Interviewer: The target is a bacterial DUF3788 family protein, with this sequence: MEWSILYGSDNQPAFKQIDEYVNNELWQGLNTYLQEAYDIFPKLSYSRCSMQPGWNVKYQKSGKSLCTLYPMQNSFIALVVIGNKEAVEADMLIPSCSEYTKTIYQNTAFSLGGRWLMLQVSEQSVLQDVINLIQIRVKPKENSKR

The starting minibinder is: QTLEERIRDDIRGARDIHDRMRRIRRRDALLGGGGHFTHRQREQIKADSDEDENILDELWLESQYLLARATPAQQRRINDAIDYYVPYRQ

Backbone model:
């Protein structure tokens, strides 16, 4: 059953129900990392867009998006936006990323104020790439101690 | 709703978020650059910025959907509007 039909706009899932639908340890790992490293709570939002409809999980810090997570069965998509200020640092990171992430980056043009990296997270190497890209967008609290 | 109607709505959305972001930055400059912020004012600025990010996510998703289905002429209209209204993201 499609995610947006299972949980319509009037039927917001609990986080545990999202965990069960995604059924992926990488999901749990990313959510735990973001909440701990950035000292933030996720927010759920409902999208009516045909491309990625349904409830999504948003992480934001200080008025900037860290990522938007779109649940899928046994997987998820992480949307990470790299703006103009982050472009040079992102260009320097990409050569060390997985081939999947390199391909997505190369095929994602600058549009609507940034590079909108839509990464399906199905293996640990891609999860690490997502984490590294988010860290470029907003530094975690450990780095702020400098 | 027709594809053309959705394109017009998407272009309007780009203009609307541009206007919203400009108003918020003007308010922020008046309060932050030379004035005092209350706790409530700071929380409102953060909430407004969070909402801008949500709107941009939806606009981007819709734009990608439309661009995949649009004629070259329609694609130019969408891209021109986006480039005019939202050329940068902070």
């Amino acid at each position: 059953m499609e995610w947006s039909i299972l949980y319509g706009s009037d039927n917001q899932p609990a986080f545990k129900q999202i965990d069960e639908y995604v059924n992926n340890e990488l999901w749990q790992g990313l959510n735990t990392y973001l909440q701990e490293a950035y000292d933030i709570f996720p927010k759920l939002s409902y999208s009516r867009c045909s491309m990625q409809p349904g409830w999504n999980v948003k992480y934001q810090k200080s008025g900037k998006s860290l990522c938007t997570l779109y649940p899928m069965q046994n997987s998820f998509i992480a949307l990470v936006v790299i703006g103009n200020k982050e472009a040079v640092e992102a260009d320097m990171l990409i050569p060390s990323c997985s081939e999947y992430t390199k391909t997505i980056y190369q095929n994602t043009a600058f549009s609507l104020g940034g590079r909108w990296l839509m990464l399906q997270v199905s293996e640990q190497s891609v999860l690490q790439d997502v984490i590294n890209l988010i860290q470029i967008r907003v530094k975690p609290k450990e780095n702020s101690k400098r | 709703q027709t594809l053309e109607e959705r394109i017009r709505d998407d272009i309007r959305g780009a203009r609307d978020i541009h206007d919203r972001m400009r108003r918020i930055r003007r308010r922020d400059a008046l309060l932050g650059g030379g004035g005092h912020f209350t706790h409530r004012q700071r929380e409102q600025i953060k909430a407004d910025s969070d909402e801008d990010e949500n709107i941009l996510d939806e606009l981007w998703l819709e734009s990608q959907y439309l661009l995949a289905r649009a004629t070259p002429a329609q694609q130019r209209r969408i891209n021109d509007a986006i480039d005019y209204y939202v050329p940068y993201r902070q």

Designer: All structures and outcomes here come from computational predictions, not from measurements.

Interviewer: What does the first trial, Ser49Glu in the binder's second helix, do?

Designer: It is predicted to impair binding. Ser49 rests against the target's Gly63, which glutamate only grazes. Further along, the binder's Leu61 loses contact with target Met51, and its Tyr65 with target Ser50, so the larger, charged side chain may disturb how the helix sits.

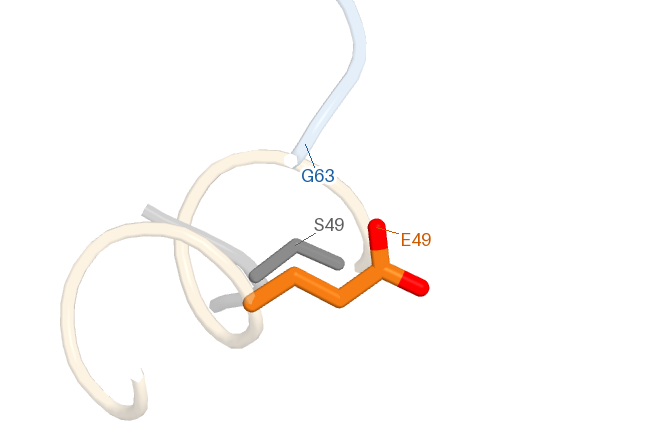
Ser49Glu beside target Gly63, with the old side chain in gray, the new one in orange and the target in blue. Each close-up shows one of several predicted models, with close polar atoms joined by dashes; some don't hold up in repeat predictions, and the text doesn't count them.

Interviewer: What about Asn54Gln, on the same helix?

Designer: Predicted affinity decreases sharply. Asn54 lies against target Lys58 and hydrogen bonds to target Gln60. Glutamine keeps the amide but may be too long for the space, though the variant has no reliable pose to confirm that.

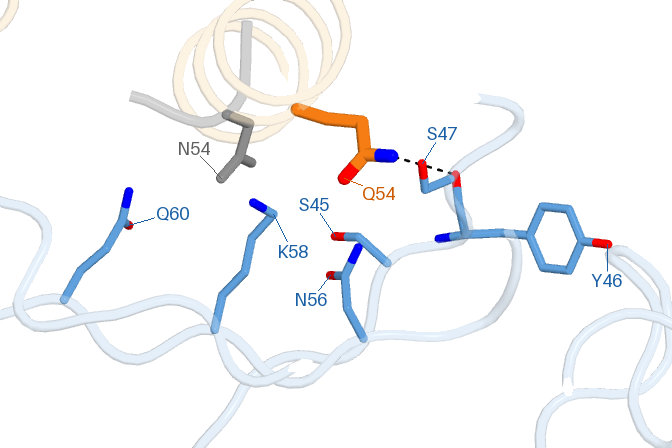
Asn54Gln among target residues including Asn56, Lys58 and Gln60.

Interviewer: And Glu58Arg, a turn further on?

Designer: That is a much poorer predicted binder. Glu58 hydrogen bonds to target Ser47, and with arginine the binder cannot be placed confidently. The serine hydroxyl probably favors a carboxylate partner.

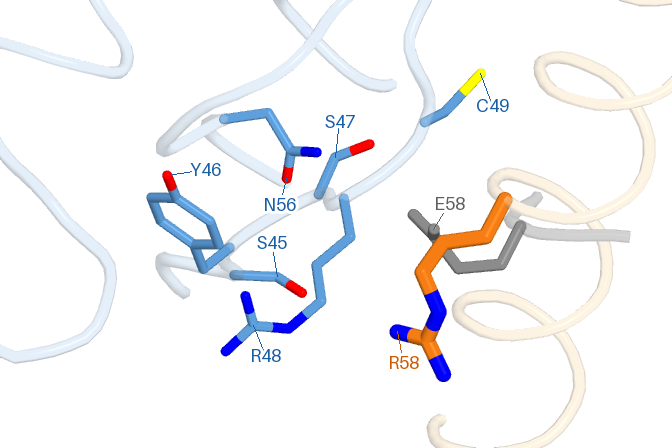
Glu58Arg near target residues including Ser47, Arg48 and Cys49.

Interviewer: How does Val86Ala fare, in the binder's closing loop?

Designer: It is predicted to be very harmful. Val86 contacts target Leu112 and forms a backbone hydrogen bond with target Gly113. The variant's pose is uncertain, but alanine has the same backbone groups, so lost nonpolar bulk is the likelier cause.

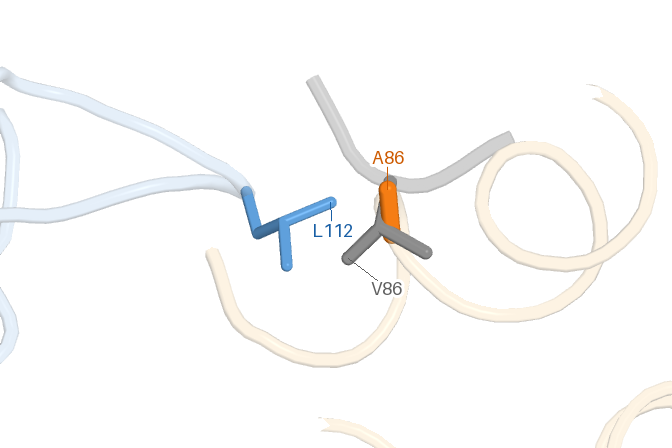
Val86Ala beside target Leu112.

Interviewer: Back in the second helix, what does Asp50Pro do?

Designer: Predicted affinity decreases. Asp50 makes a salt bridge with target Lys43 and a backbone hydrogen bond to target Gln60, while the variant has no dependable pose. Proline lacks a backbone amide hydrogen and may distort this stretch. The starting sequence remains the working design.

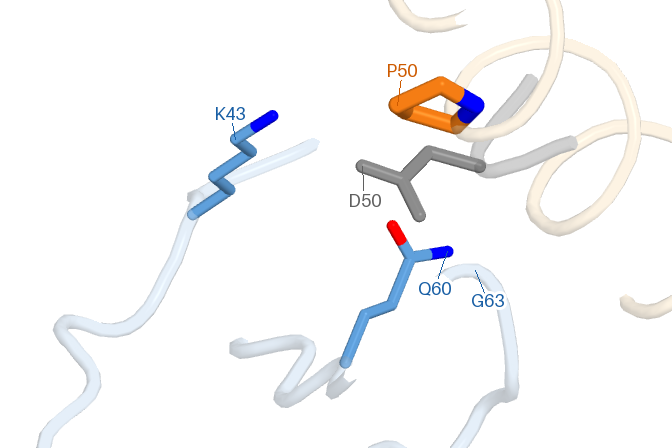
Asp50Pro with target Lys43, Gln60 and Gly63.

Interviewer: What about Asp10Phe, in the first helix?

Designer: It is predicted to improve binding greatly, and it enters the working design. Neither residue holds a steady target contact in this comparison, so the contacts don't explain the gain. Phenylalanine may suit the binder's own fold better.

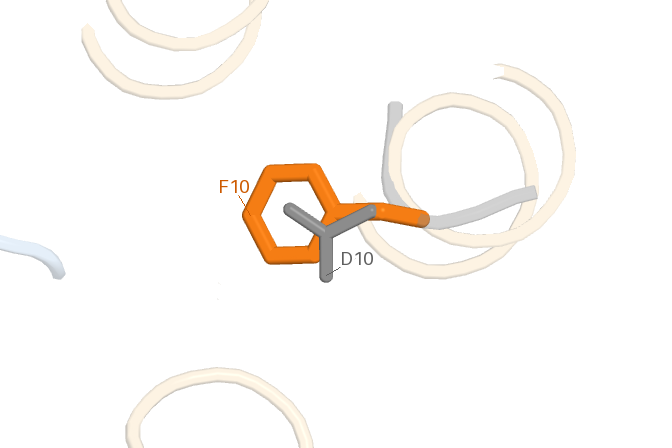
Asp10Phe, with no target residue close enough to draw.

Interviewer: And Glu58Leu on that background?

Designer: Predicted affinity decreases steeply. Leucine still touches target Ser47 but cannot hydrogen bond to it. Together with the arginine result, this suggests the position needs a hydrogen bond acceptor.

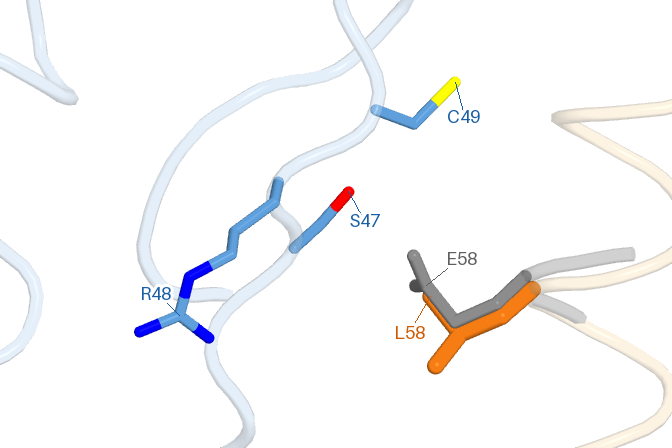
Glu58Leu with target Ser47, Arg48 and Cys49.

Interviewer: What happens with Asp50Leu?

Designer: This is a better predicted binder, and the mutation is kept. Leucine gives up the salt bridge to target Lys43 but nestles against the target's Gln60, Gly63 and Lys64, with a backbone hydrogen bond to Gly63. That fit apparently outweighs the charge pair.

Other contacts rearrange too. The binder's Arg6, Phe10 and Lys46 now reach target Ser50, Leu112 and Gly63, respectively, while its Ser49, Glu53 and Asn54 lose some packing.

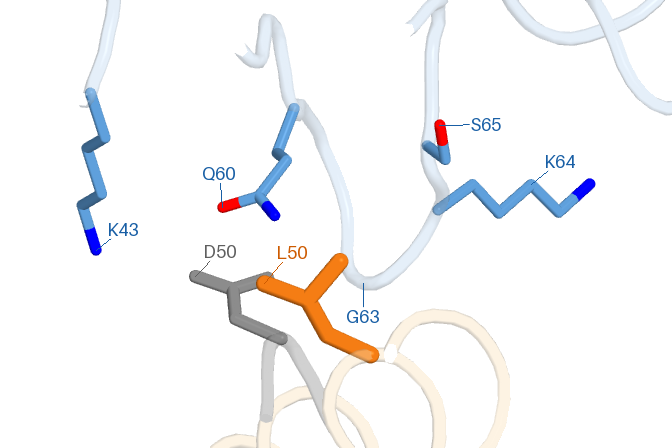
Asp50Leu with target Lys43, Gln60, Gly63, Lys64 and Ser65.

Interviewer: How about Glu62Met, later in the second helix?

Designer: It is predicted to be harmful. Both side chains merely brush target Cys49, so the contacts offer no clear reason.

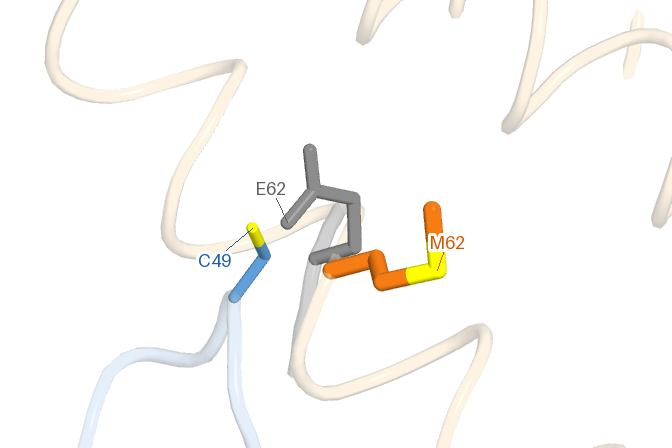
Glu62Met beside target Cys49.

Interviewer: And Glu53Asp, in that same helix?

Designer: The mutation is predicted to impair binding. Glu53 forms a salt bridge with target Arg137 and a hydrogen bond to the backbone of target Ser65. Aspartate leans on Ser65 and makes neither bond. The charge is unchanged, so reach seems to matter.

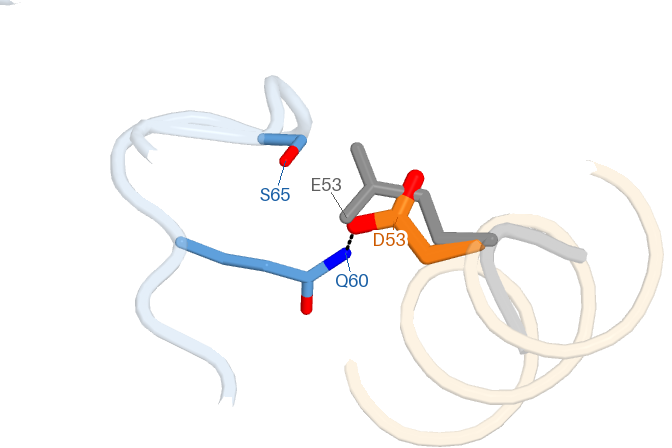
Glu53Asp with target Gln60 and Ser65, the old binder laid onto the new pose.

Interviewer: What does Leu56Val do, one turn along?

Designer: It gives a far poorer predicted binder. Leu56 spans the target's Leu112 and Trp116, whereas valine reaches only Trp116. The pose shifts, and the binder's Arg6, Phe10 and Lys46 lose their recently gained contacts. Leucine's length probably helps seat the binder on this hydrophobic patch.

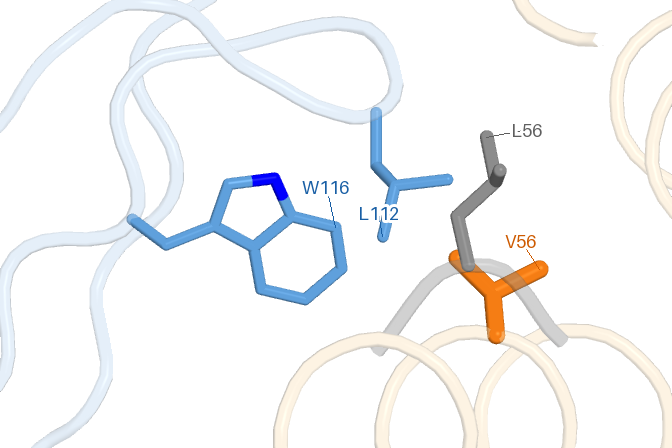
Leu56Val with target Leu112 and Trp116.

Interviewer: What about Leu61Pro, also in the second helix?

Designer: It is predicted to be harmless, but brings no gain and is not kept. Both residues touch target Cys49 and Met118, and proline trades target Tyr70 for Met51. The binder's Glu62 gains hydrogen bonds to target Ser50, perhaps offsetting contacts lost with target Gly63 and Tyr70.

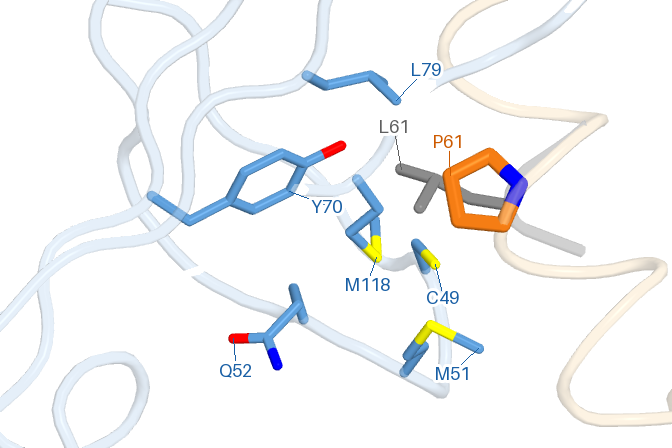
Leu61Pro among target residues including Cys49, Met51, Tyr70 and Met118.

Interviewer: And Asp57Gln, in the middle of that helix?

Designer: Predicted affinity increases, so it joins the working design. The salt bridge to target Lys58 goes, as does the contact between binder Leu61 and target Tyr70. But glutamine keeps the hydrogen bonds to the target's Thr68 and Tyr70, stays against its Trp116, and also reaches its Leu79. A longer, neutral side chain may better suit these partly hydrophobic surroundings.

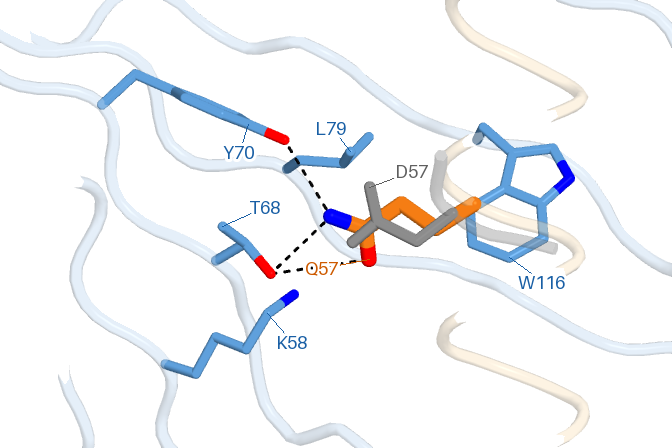
Asp57Gln with target Lys58, Thr68, Tyr70, Leu79 and Trp116.

Interviewer: How does Asn54Ser compare?

Designer: Predicted affinity is about the same, and asparagine stays. By now Asn54 only skims target Lys58 and Gln60, and serine skims just Lys58, so there seems little to lose by shortening it.

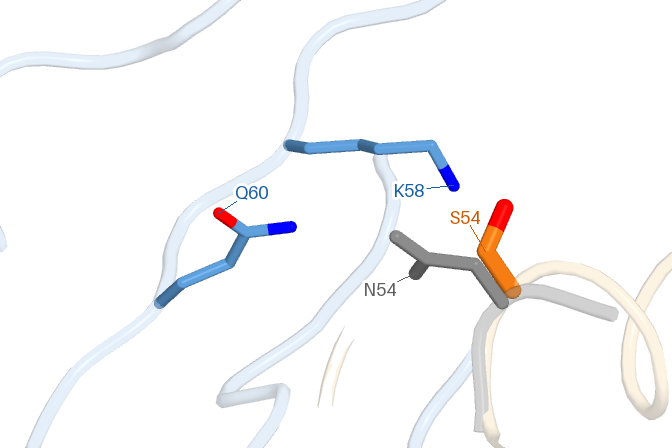
Asn54Ser with target Lys58 and Gln60.

Interviewer: What happens with Trp60Gly, on the same helix?

Designer: It is predicted to impair binding. The tryptophan ring covers the target's Leu112, Trp116 and Met118, while glycine hardly meets Leu112. New contacts from the binder's Leu61 and Glu62 apparently cannot replace that hydrophobic surface, and glycine may also loosen the helix.

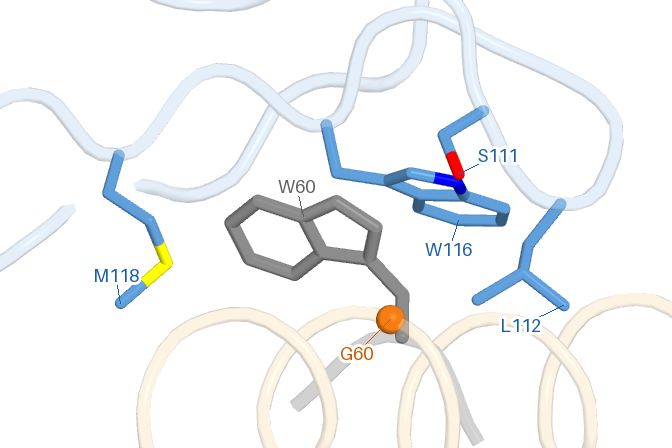
Trp60Gly with target Ser111, Leu112, Trp116 and Met118.

Interviewer: And Arg89Lys, in the closing loop?

Designer: The swap is predicted to be neutral and is not carried forward. Arg89 has only a glancing contact with target Asn84, and lysine has no steady partner, which suggests a peripheral position.

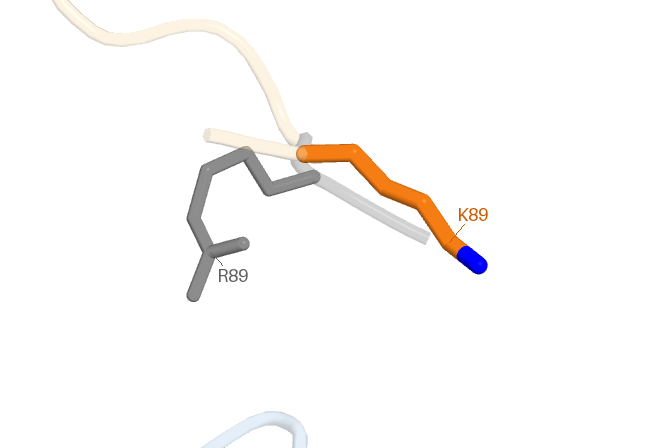
Arg89Lys, with no target residue near enough to show.

Interviewer: Which design comes out best overall?

Designer: The one carrying Asp10Phe+Asp50Leu+Asp57Gln, a far better predicted binder than the start, with a confidently modelled interface. Its sequence is: QTLEERIRDFIRGARDIHDRMRRIRRRDALLGGGGHFTHRQREQIKADSLEDENILQELWLESQYLLARATPAQQRRINDAIDYYVPYRQ

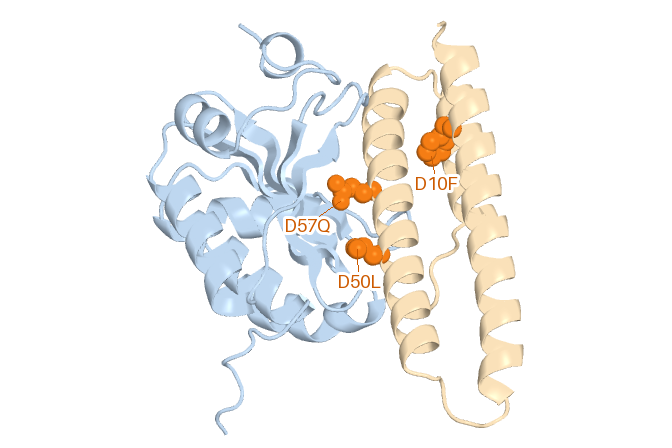
The final complex, with the target in pale blue, the binder in pale orange and the side chains from Asp10Phe+Asp50Leu+Asp57Gln as orange spheres.

Interviewer: So what does this target want from a binder?

Designer: The predictions favor generous hydrophobic cover for the target's Leu112, Trp116 and Met118. The binder's Leu56 and Trp60 supply it from the second helix, supported by Val86. Phe10 ends up on that patch too, although its benefit appears before its contact does. Near target Gly63, leucine is preferred to aspartate at binder position 50.

They also favor polar side chains of suitable reach: glutamate at binder position 53 for target Arg137 and Ser65, glutamate at 58 for target Ser47, and glutamine at 57 for target Thr68 and Tyr70. The salt bridges to target Lys43 and Lys58 can be traded for packing.

In the binder, they argue against shrinking positions 53, 56, 60 or 86 and against removing the carboxylate at 58. Glutamate at 49, proline at 50, glutamine at 54 and methionine at 62 are also disfavored, while serine at 54, proline at 61 and lysine at 89 are tolerated without predicted benefit.